# Sequence changes in a nanobody against a DUF3783 domain-containing protein

The target is a DUF3783 domain-containing protein from Erysipelotrichales.

Target sequence: MKETLLLYHVADDVQKDIKNIAEQLHIQIQYLDESQLHETMGHILNIDGFEKSEVQNISGDFQQEFVFFAGMSDKQLDIILQLFRMQGIPKIPYKAMLTEHNVHYKFYQLYLSVADEYQQMSQINN

Starting nanobody, residues numbered sequentially: QVQLVETGGGLVQPGGSLRLSCTASGFPFSLDFMTWYRQAPGKQRELVAVIFAATGSTNYTDSVRGRFTISRDNTKNMVYLQMNSLKPEDTAVYYCNVGFSDSWGQGTQVTVSS

Backbone model:
Amino acid sequence: MKETLLLYHVADDVQKDIKNIAEQLHIQIQYLDESQLHETMGHILNIDGFEKSEVQNISGDFQQEFVFFAGMSDKQLDIILQLFRMQGIPKIPYKAMLTEHNVHYKFYQLYLSVADEYQQMSQINN
Amino acid sequence: QVQLVETGGGLVQPGGSLRLSCTASGFPFSLDFMTWYRQAPGKQRELVAVIFAATGSTNYTDSVRGRFTISRDNTKNMVYLQMNSLKPEDTAVYYCNVGFSDSWGQGTQVTVSS
Repeated sequence: MKETLLLYHVADDVQKDIKNIAEQLHIQIQYLDESQLHETMGHILNIDGFEKSEVQNISGDFQQEFVFFAGMSDKQLDIILQLFRMQGIPKIPYKAMLTEHNVHYKFYQLYLSVADEYQQMSQINN
Repeated sequence: QVQLVETGGGLVQPGGSLRLSCTASGFPFSLDFMTWYRQAPGKQRELVAVIFAATGSTNYTDSVRGRFTISRDNTKNMVYLQMNSLKPEDTAVYYCNVGFSDSWGQGTQVTVSS
């Protein structure tokens, strides 16, 4: 599939910088908001076989920046992240890449899983 | 299959200059971004400079900004790294790459020493 970045709640100036580099790398960008929290990642990415989900009101705290990487190898992702750092793009703690498993997750489920993982990792330093 | 050949390295005194060259083949050179990396002994390979194909724009890691200049010649399938005001910490093997290629050349050694 085509290399794609999904951007959720990324600050406007950071979003512009990411867009500029993504265009030069031939990477697609999609923008997400809260209306898509109930959709599967496969549907958000327009992958065949992933139908629109029933509308669902999702409550909770979903205000952090989140970036999702699709259609990329681990090596491609490493290069992309190095280029982001070179261009001055700040580290975004909530991120994940597409797998054969998380393509089936709804965005809110993926978000909460990544948020919990990040929180657990920051508390391990005690 | 991408094939990359780096040349132009050598021994130079601090404050000196070198110009590295990279020949890329087996790929549409003019259609993709080009990079220079370096690897110092005992360290990971790090991205140093990039030149983008569509815009021709460039960027650099902070430690070399203002001292190094990446450029390309699409008619010769060459990319260059002009290195000025060299410092001992620039000592490394320098590698070029094209796009997201997994292929690496042998690199060219740059040694900055008194």

Every structure and every outcome below is an in silico prediction, resting on a model's own judgement of the interface rather than on any measurement.

## 1. F33N/S57T

This trial changes two binder residues. Phe33, in CDR1, packs against the target's Leu25; Ser57, in CDR2, makes only marginal contact with the target's Gln24. Binding to the target under F33N/S57T is predicted to be badly impaired, and the starting sequence remains the working design. The model offers no trustworthy placement for either new side chain. Polar Asn33 probably suits Leu25 poorly, though the pair does not show which change does the harm.

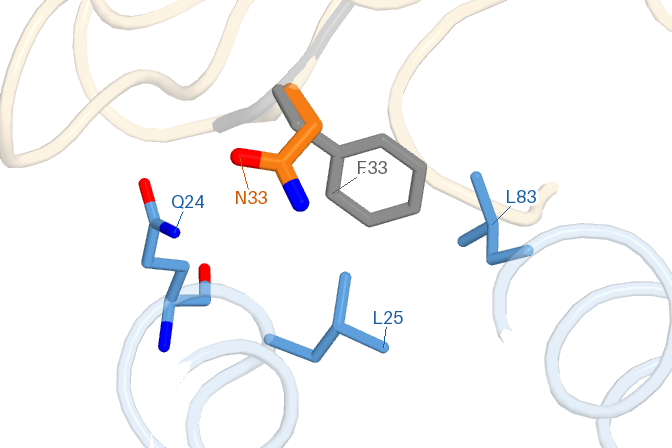
Close-up of F33N laid onto the earlier design's pose, with the old side chain gray, the new one orange and the target's Gln24, Leu25 and Leu83 blue. The close-ups each come from a single predicted structure, whose polar contacts are dashed; only those that persist from model to model count as bonds in the text.

## 2. F100V

Phe100, in CDR3, packs on the target's Leu25, Gln76, Ile79 and Ile80. Here it becomes valine, also hydrophobic but smaller. For the binder in complex with the target, the F100V variant is predicted to be a strongly affinity-reducing change, and it is not carried forward. Val100 has no reliable modelled position, so its contacts cannot be read. A likely reason is that valine is too small to cover the same surface.

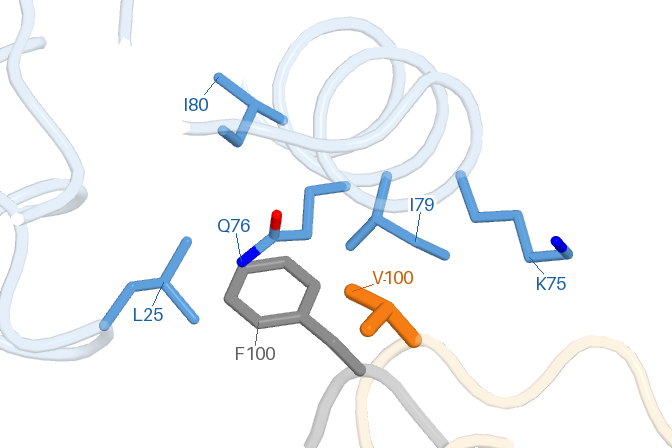
Close-up of F100V with the target's Leu25, Lys75, Gln76, Ile79 and Ile80.

## 3. F33L/F100Y

Both aromatic residues change together: Phe33, which packs on the target's Leu25, becomes leucine, and Phe100, which packs on Leu25, Gln76, Ile79 and Ile80, becomes tyrosine. The predicted outcome of F33L/F100Y for engagement of the target is a large loss, and the working design stands. Neither new residue is placed with confidence. Leu33 gives up an aromatic ring and Tyr100 adds a polar hydroxyl near hydrophobic residues; either could contribute, and the trial cannot separate them.

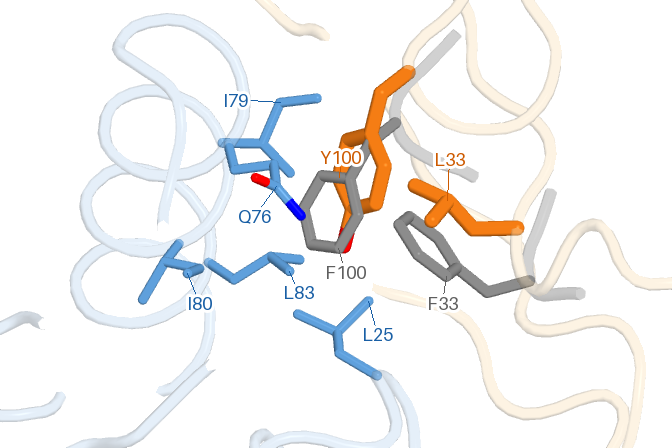
Close-up of F33L and F100Y with the target's Leu25, Gln76, Ile79, Ile80 and Leu83.

## 4. A54G/N59Y

Both changes lie in CDR2. Ala54 has no steady contact with the target, while Asn59 packs on the target's Met86 and Gln87 and hydrogen-bonds to Gln87. Judged against the working design, the A54G/N59Y variant's predicted hold on the target is firmer, and both changes are carried forward. Tyr59 now packs on Ile21, Leu83, Met86 and Gln87 and hydrogen-bonds to Asn20 and Gln24; Gly54 still has no steady contact. Elsewhere, the binder's Phe100 loses its packing on Leu25 and Ile80. Tyrosine's larger side chain may explain the wider reach, but the gain belongs to the pair.

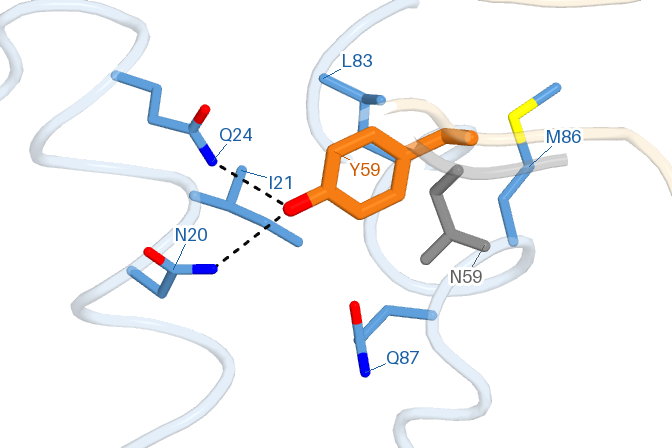
Close-up of N59Y with the target's Asn20, Ile21, Gln24, Leu83, Met86 and Gln87.

## 5. D102Q

Asp102, in CDR3, forms a salt bridge with the target's Lys75. The change to glutamine keeps a polar side chain but removes its negative charge. Binding to the target under D102Q is predicted to be impaired, so Asp102 is kept. Gln102 still packs on Lys75, but the salt bridge is gone. The lost charge pairing is the probable reason.

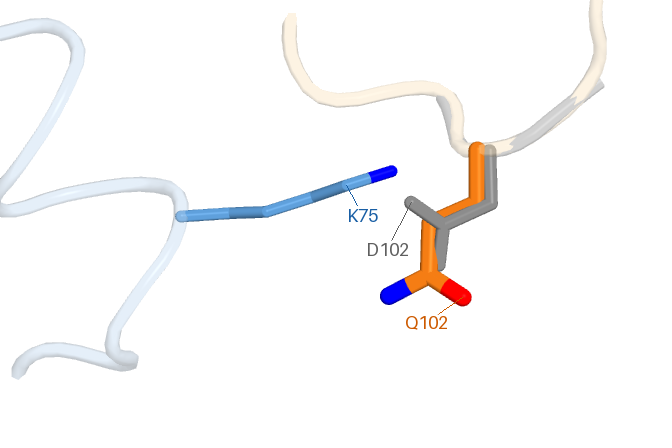
Close-up of D102Q with the target's Lys75.

## 6. F100M

In the working design, Phe100 packs on the target's Gln76 and Ile79, and its backbone hydrogen-bonds to Lys75. Methionine is also hydrophobic, but flexible and without a ring. For the binder in complex with the target, the F100M variant is predicted to be a strongly affinity-reducing change, and Phe100 stays. The model cannot settle on a pose for Met100. Since methionine is a fairly large side chain, the missing aromatic ring may matter here as well as bulk.

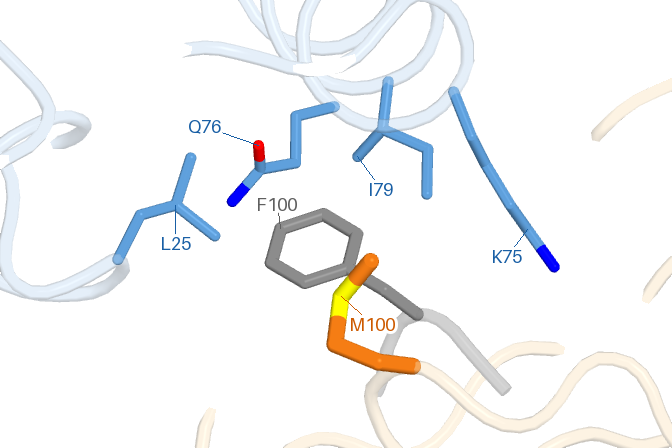
Close-up of F100M laid onto the earlier design's pose, with the target's Leu25, Lys75, Gln76 and Ile79.

## 7. F52Y

Phe52, in CDR2, packs on the target's Gln24, Leu25 and Leu83. The change to tyrosine keeps the ring and adds a hydroxyl. The predicted outcome of F52Y for engagement of the target is an improvement, and Tyr52 joins the working design. Tyr52 packs on Gln24 and Gln87 and hydrogen-bonds to Gln87, giving up its two leucine contacts. The added hydroxyl plausibly suits this glutamine-rich patch. Nearby, the binder's Tyr59 loses its contacts with Asn20 and Ile21.

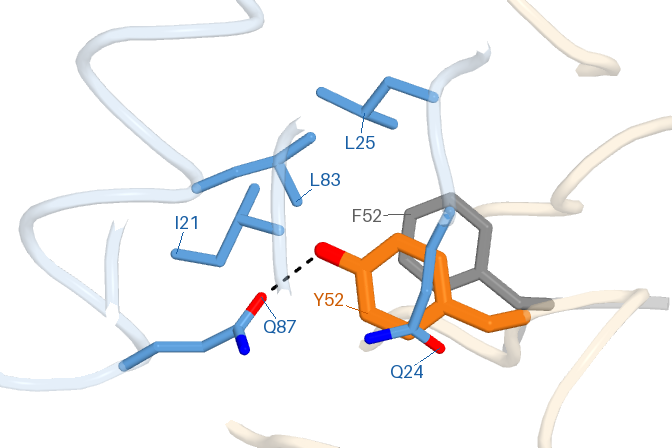
Close-up of F52Y with the target's Ile21, Gln24, Leu25, Leu83 and Gln87.

## 8. S57G/Y59N

Ser57 now has no steady contact with the target, and Tyr59 packs on the target's Met86 and Gln87. This trial trims both, to glycine and asparagine. Judged against the working design, the S57G/Y59N variant's predicted hold on the target is neither firmer nor looser, and neither change is adopted. Asn59 packs on Met86 and hydrogen-bonds to that residue's backbone and to Gln87, while the binder's Tyr52 loses its contacts with Gln87. These gains and losses may offset one another.

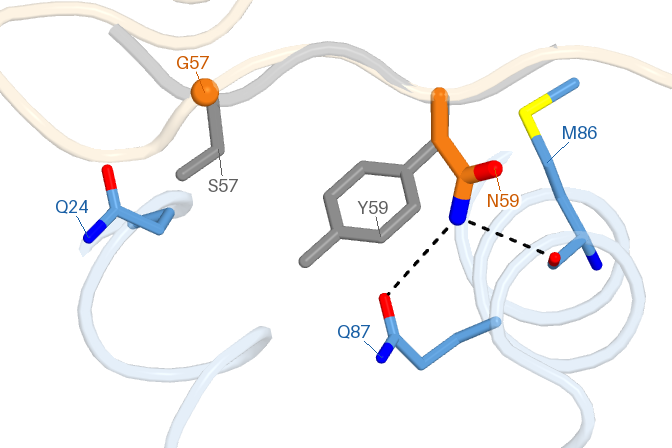
Close-up of S57G and Y59N with the target's Gln24, Met86 and Gln87.

## 9. L31V

Leu31, in CDR1, reaches the target through a backbone hydrogen bond to His26. Valine is a slightly smaller hydrophobic residue. Binding to the target under L31V is predicted to be preserved, and the working design keeps Leu31. Val31 makes no steady contact, but the neighbouring Asp32 of the binder now hydrogen-bonds to His26, which may compensate.

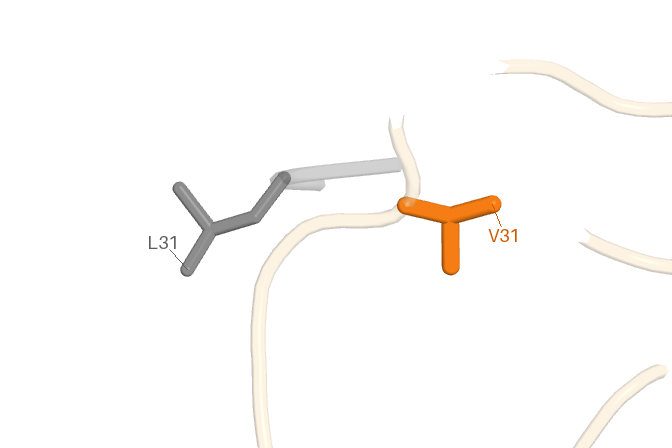
Close-up of L31V, with no target residue close enough to be drawn.

## 10. T55N/Y59H

Thr55, in CDR2, packs on and hydrogen-bonds to the target's Gln24; Tyr59 packs on the target's Met86 and Gln87. They become asparagine and histidine. For the binder in complex with the target, the T55N/Y59H variant is predicted to be an affinity-enhancing change, and both residues are carried forward. His59 keeps the packing and adds a hydrogen bond to Gln87. Asn55 still packs on Gln24, now with a hydrogen bond from its backbone. Histidine's polar ring may suit the mixed surface at Met86 and Gln87, but the two changes are not tested apart.

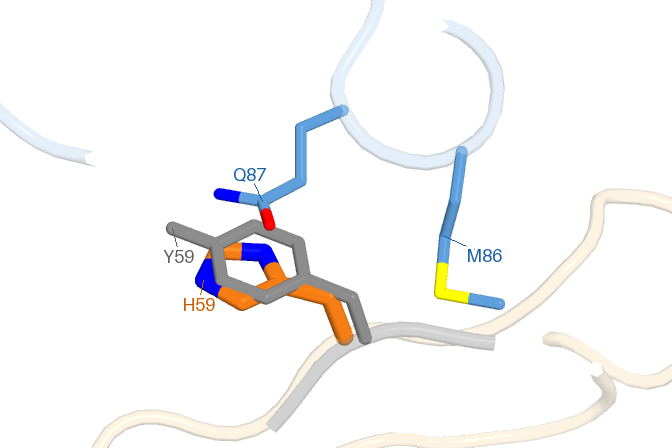
Close-up of Y59H with the target's Met86 and Gln87.

## 11. P28T/H59N

Pro28, in CDR1, has no steady contact with the target. His59 packs on the target's Met86 and Gln87 and hydrogen-bonds to Gln87. The predicted outcome of P28T/H59N for engagement of the target is a loss, and the working design is unchanged. Asn59 keeps the bond to Gln87, gains one to the backbone of Met86, and packs on Met86 alone. Around it, the binder's Tyr52 loses Gln87 and Asn55 loses its packing on Gln24. Asparagine's lack of a ring may cost packing, though two changes were made.

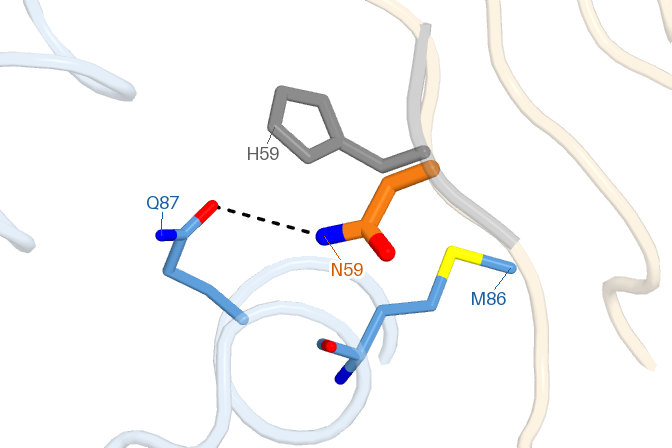
Close-up of H59N with the target's Met86 and Gln87.

## 12. G54S/H59G

Gly54 hydrogen-bonds through its backbone to the target's Gln24, and His59 holds Met86 and Gln87 as before. Serine and glycine replace them. Judged against the working design, the G54S/H59G variant's predicted hold on the target is looser, and neither change is kept. Ser54 adds a side-chain hydrogen bond to Gln24, but Gly59 scarcely reaches Met86 and Gln87, and Tyr52 again loses Gln87. The missing side chain at position 59 is a likely contributor, not an isolated cause.

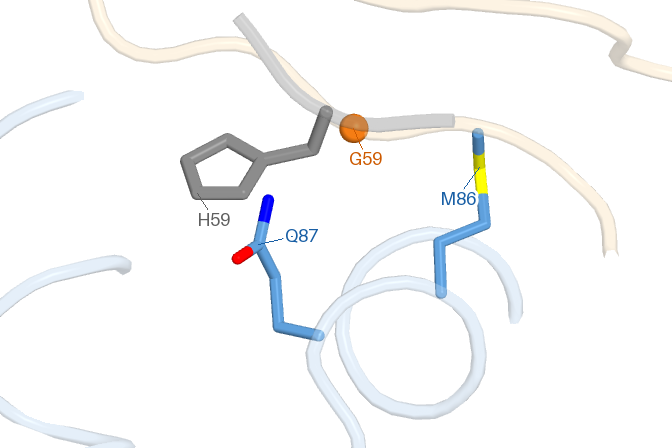
Close-up of H59G with the target's Met86 and Gln87.

## 13. F33I/Y52E

Phe33 packs on the target's Leu25; Tyr52 packs on Gln24 and Gln87 and hydrogen-bonds to Gln87. The changes put isoleucine at the first position and negatively charged glutamate at the second. Binding to the target under F33I/Y52E is predicted to be severely impaired, so both aromatic residues remain. No dependable contacts can be read for Ile33 or Glu52. Each change removes an aromatic ring, which may underlie the loss, but their shares are unknown.

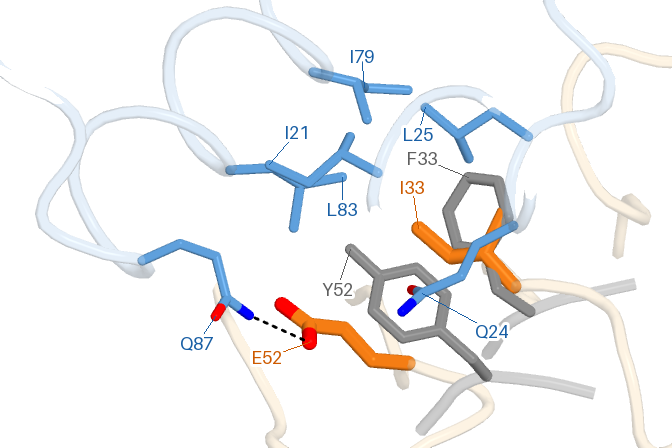
Close-up of F33I and Y52E with the target's Ile21, Gln24, Leu25, Ile79, Leu83 and Gln87.

## 14. L31I/G54L

Leu31 now only grazes the target's His26, and Gly54 hydrogen-bonds through its backbone to Gln24. They become isoleucine and leucine. For the binder in complex with the target, the L31I/G54L variant is predicted to be an affinity-neutral change, and the working design stays as it is. Ile31 makes a backbone hydrogen bond to His26, while Leu54 keeps the backbone bond and also packs on Gln24. The contacts do not explain why these additions bring no gain.

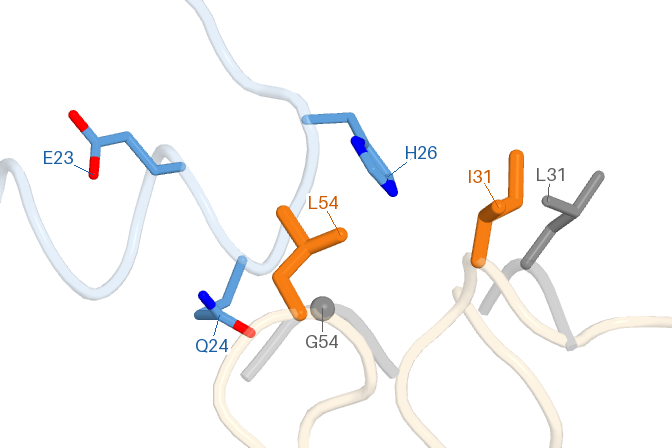
Close-up of L31I and G54L with the target's Glu23, Gln24 and His26.

## 15. V50S/D102N

Val50, in CDR2, packs on the target's Leu83 and Met86; Asp102 packs on Lys75 and forms a salt bridge with it. Serine and asparagine take their places. The predicted outcome of V50S/D102N for engagement of the target is a large loss, and both original residues are retained. The modelled positions of Ser50 and Asn102 are too uncertain to interpret. The pair removes a hydrophobic side chain and a negative charge, and either loss could matter.

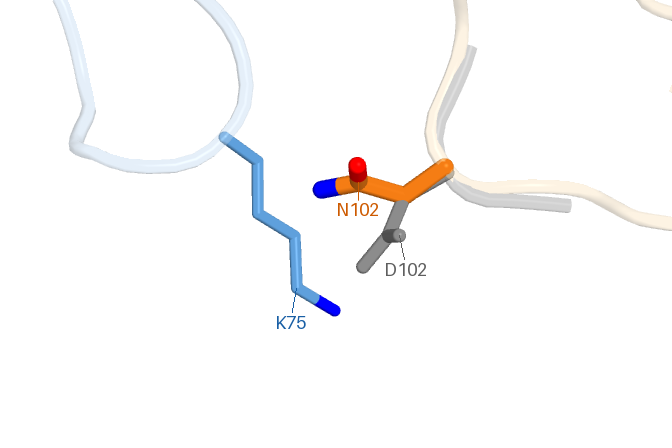
Close-up of D102N laid onto the earlier design's pose, with the target's Lys75.

## 16. P28T

Pro28 is changed to threonine, this time alone; it has no steady contact with the target. Judged against the working design, the P28T variant's predicted hold on the target is neither firmer nor looser, and Pro28 stays. Thr28 makes no steady contact either, which fits a position outside the interface. The result also suggests that H59N, rather than P28T, accounts for most of the loss when the two are combined.

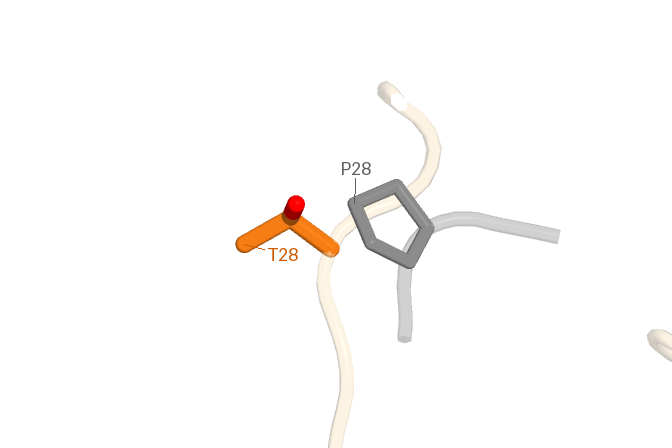
Close-up of P28T, with no target residue close enough to be drawn.

## The final design

The best design overall is the one formed in trial 10, carrying F52Y/A54G/T55N/N59H relative to the start. Its predicted binding is far better than the starting nanobody's.

Final sequence: QVQLVETGGGLVQPGGSLRLSCTASGFPFSLDFMTWYRQAPGKQRELVAVIYAGNGSTHYTDSVRGRFTISRDNTKNMVYLQMNSLKPEDTAVYYCNVGFSDSWGQGTQVTVSS

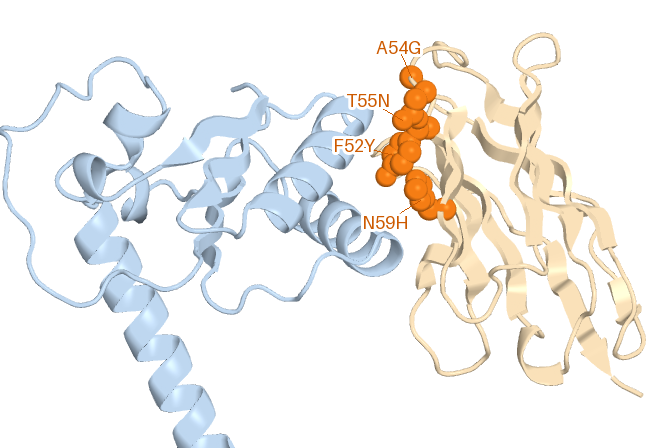
The whole final complex, with the target pale blue, the binder pale orange and the side chains that differ from the start shown as orange spheres.

## What this target wants from a binder

The predictions favor a hydrophobic, aromatic core flanked by polar and charged contacts. Phe100 is the clearest requirement: valine and methionine each fail alone, and tyrosine fails alongside a change at Phe33. Phe33 itself, set against Leu25, is best kept, although its replacements were only tried in combination.

At position 52, the predictions favor tyrosine, whose ring and hydroxyl serve Gln24 and Gln87; glutamate appears only in a failing pair. Position 59 should meet Met86 and Gln87 with a side chain that both packs and hydrogen-bonds. Histidine is the best supported, asparagine looks weaker in the final background, and glycine is best avoided. Asn55 accompanies His59 in the improved design, so its own value is unproven.

Asp102 should keep its negative charge opposite Lys75, since neutral glutamine weakens the prediction on its own. Val50 probably needs to stay hydrophobic against Leu83 and Met86, but serine was tested only together with D102N. Positions 28 and 31 tolerate the modest changes tried and offer little evident leverage. Position 54 accepts leucine without apparent benefit.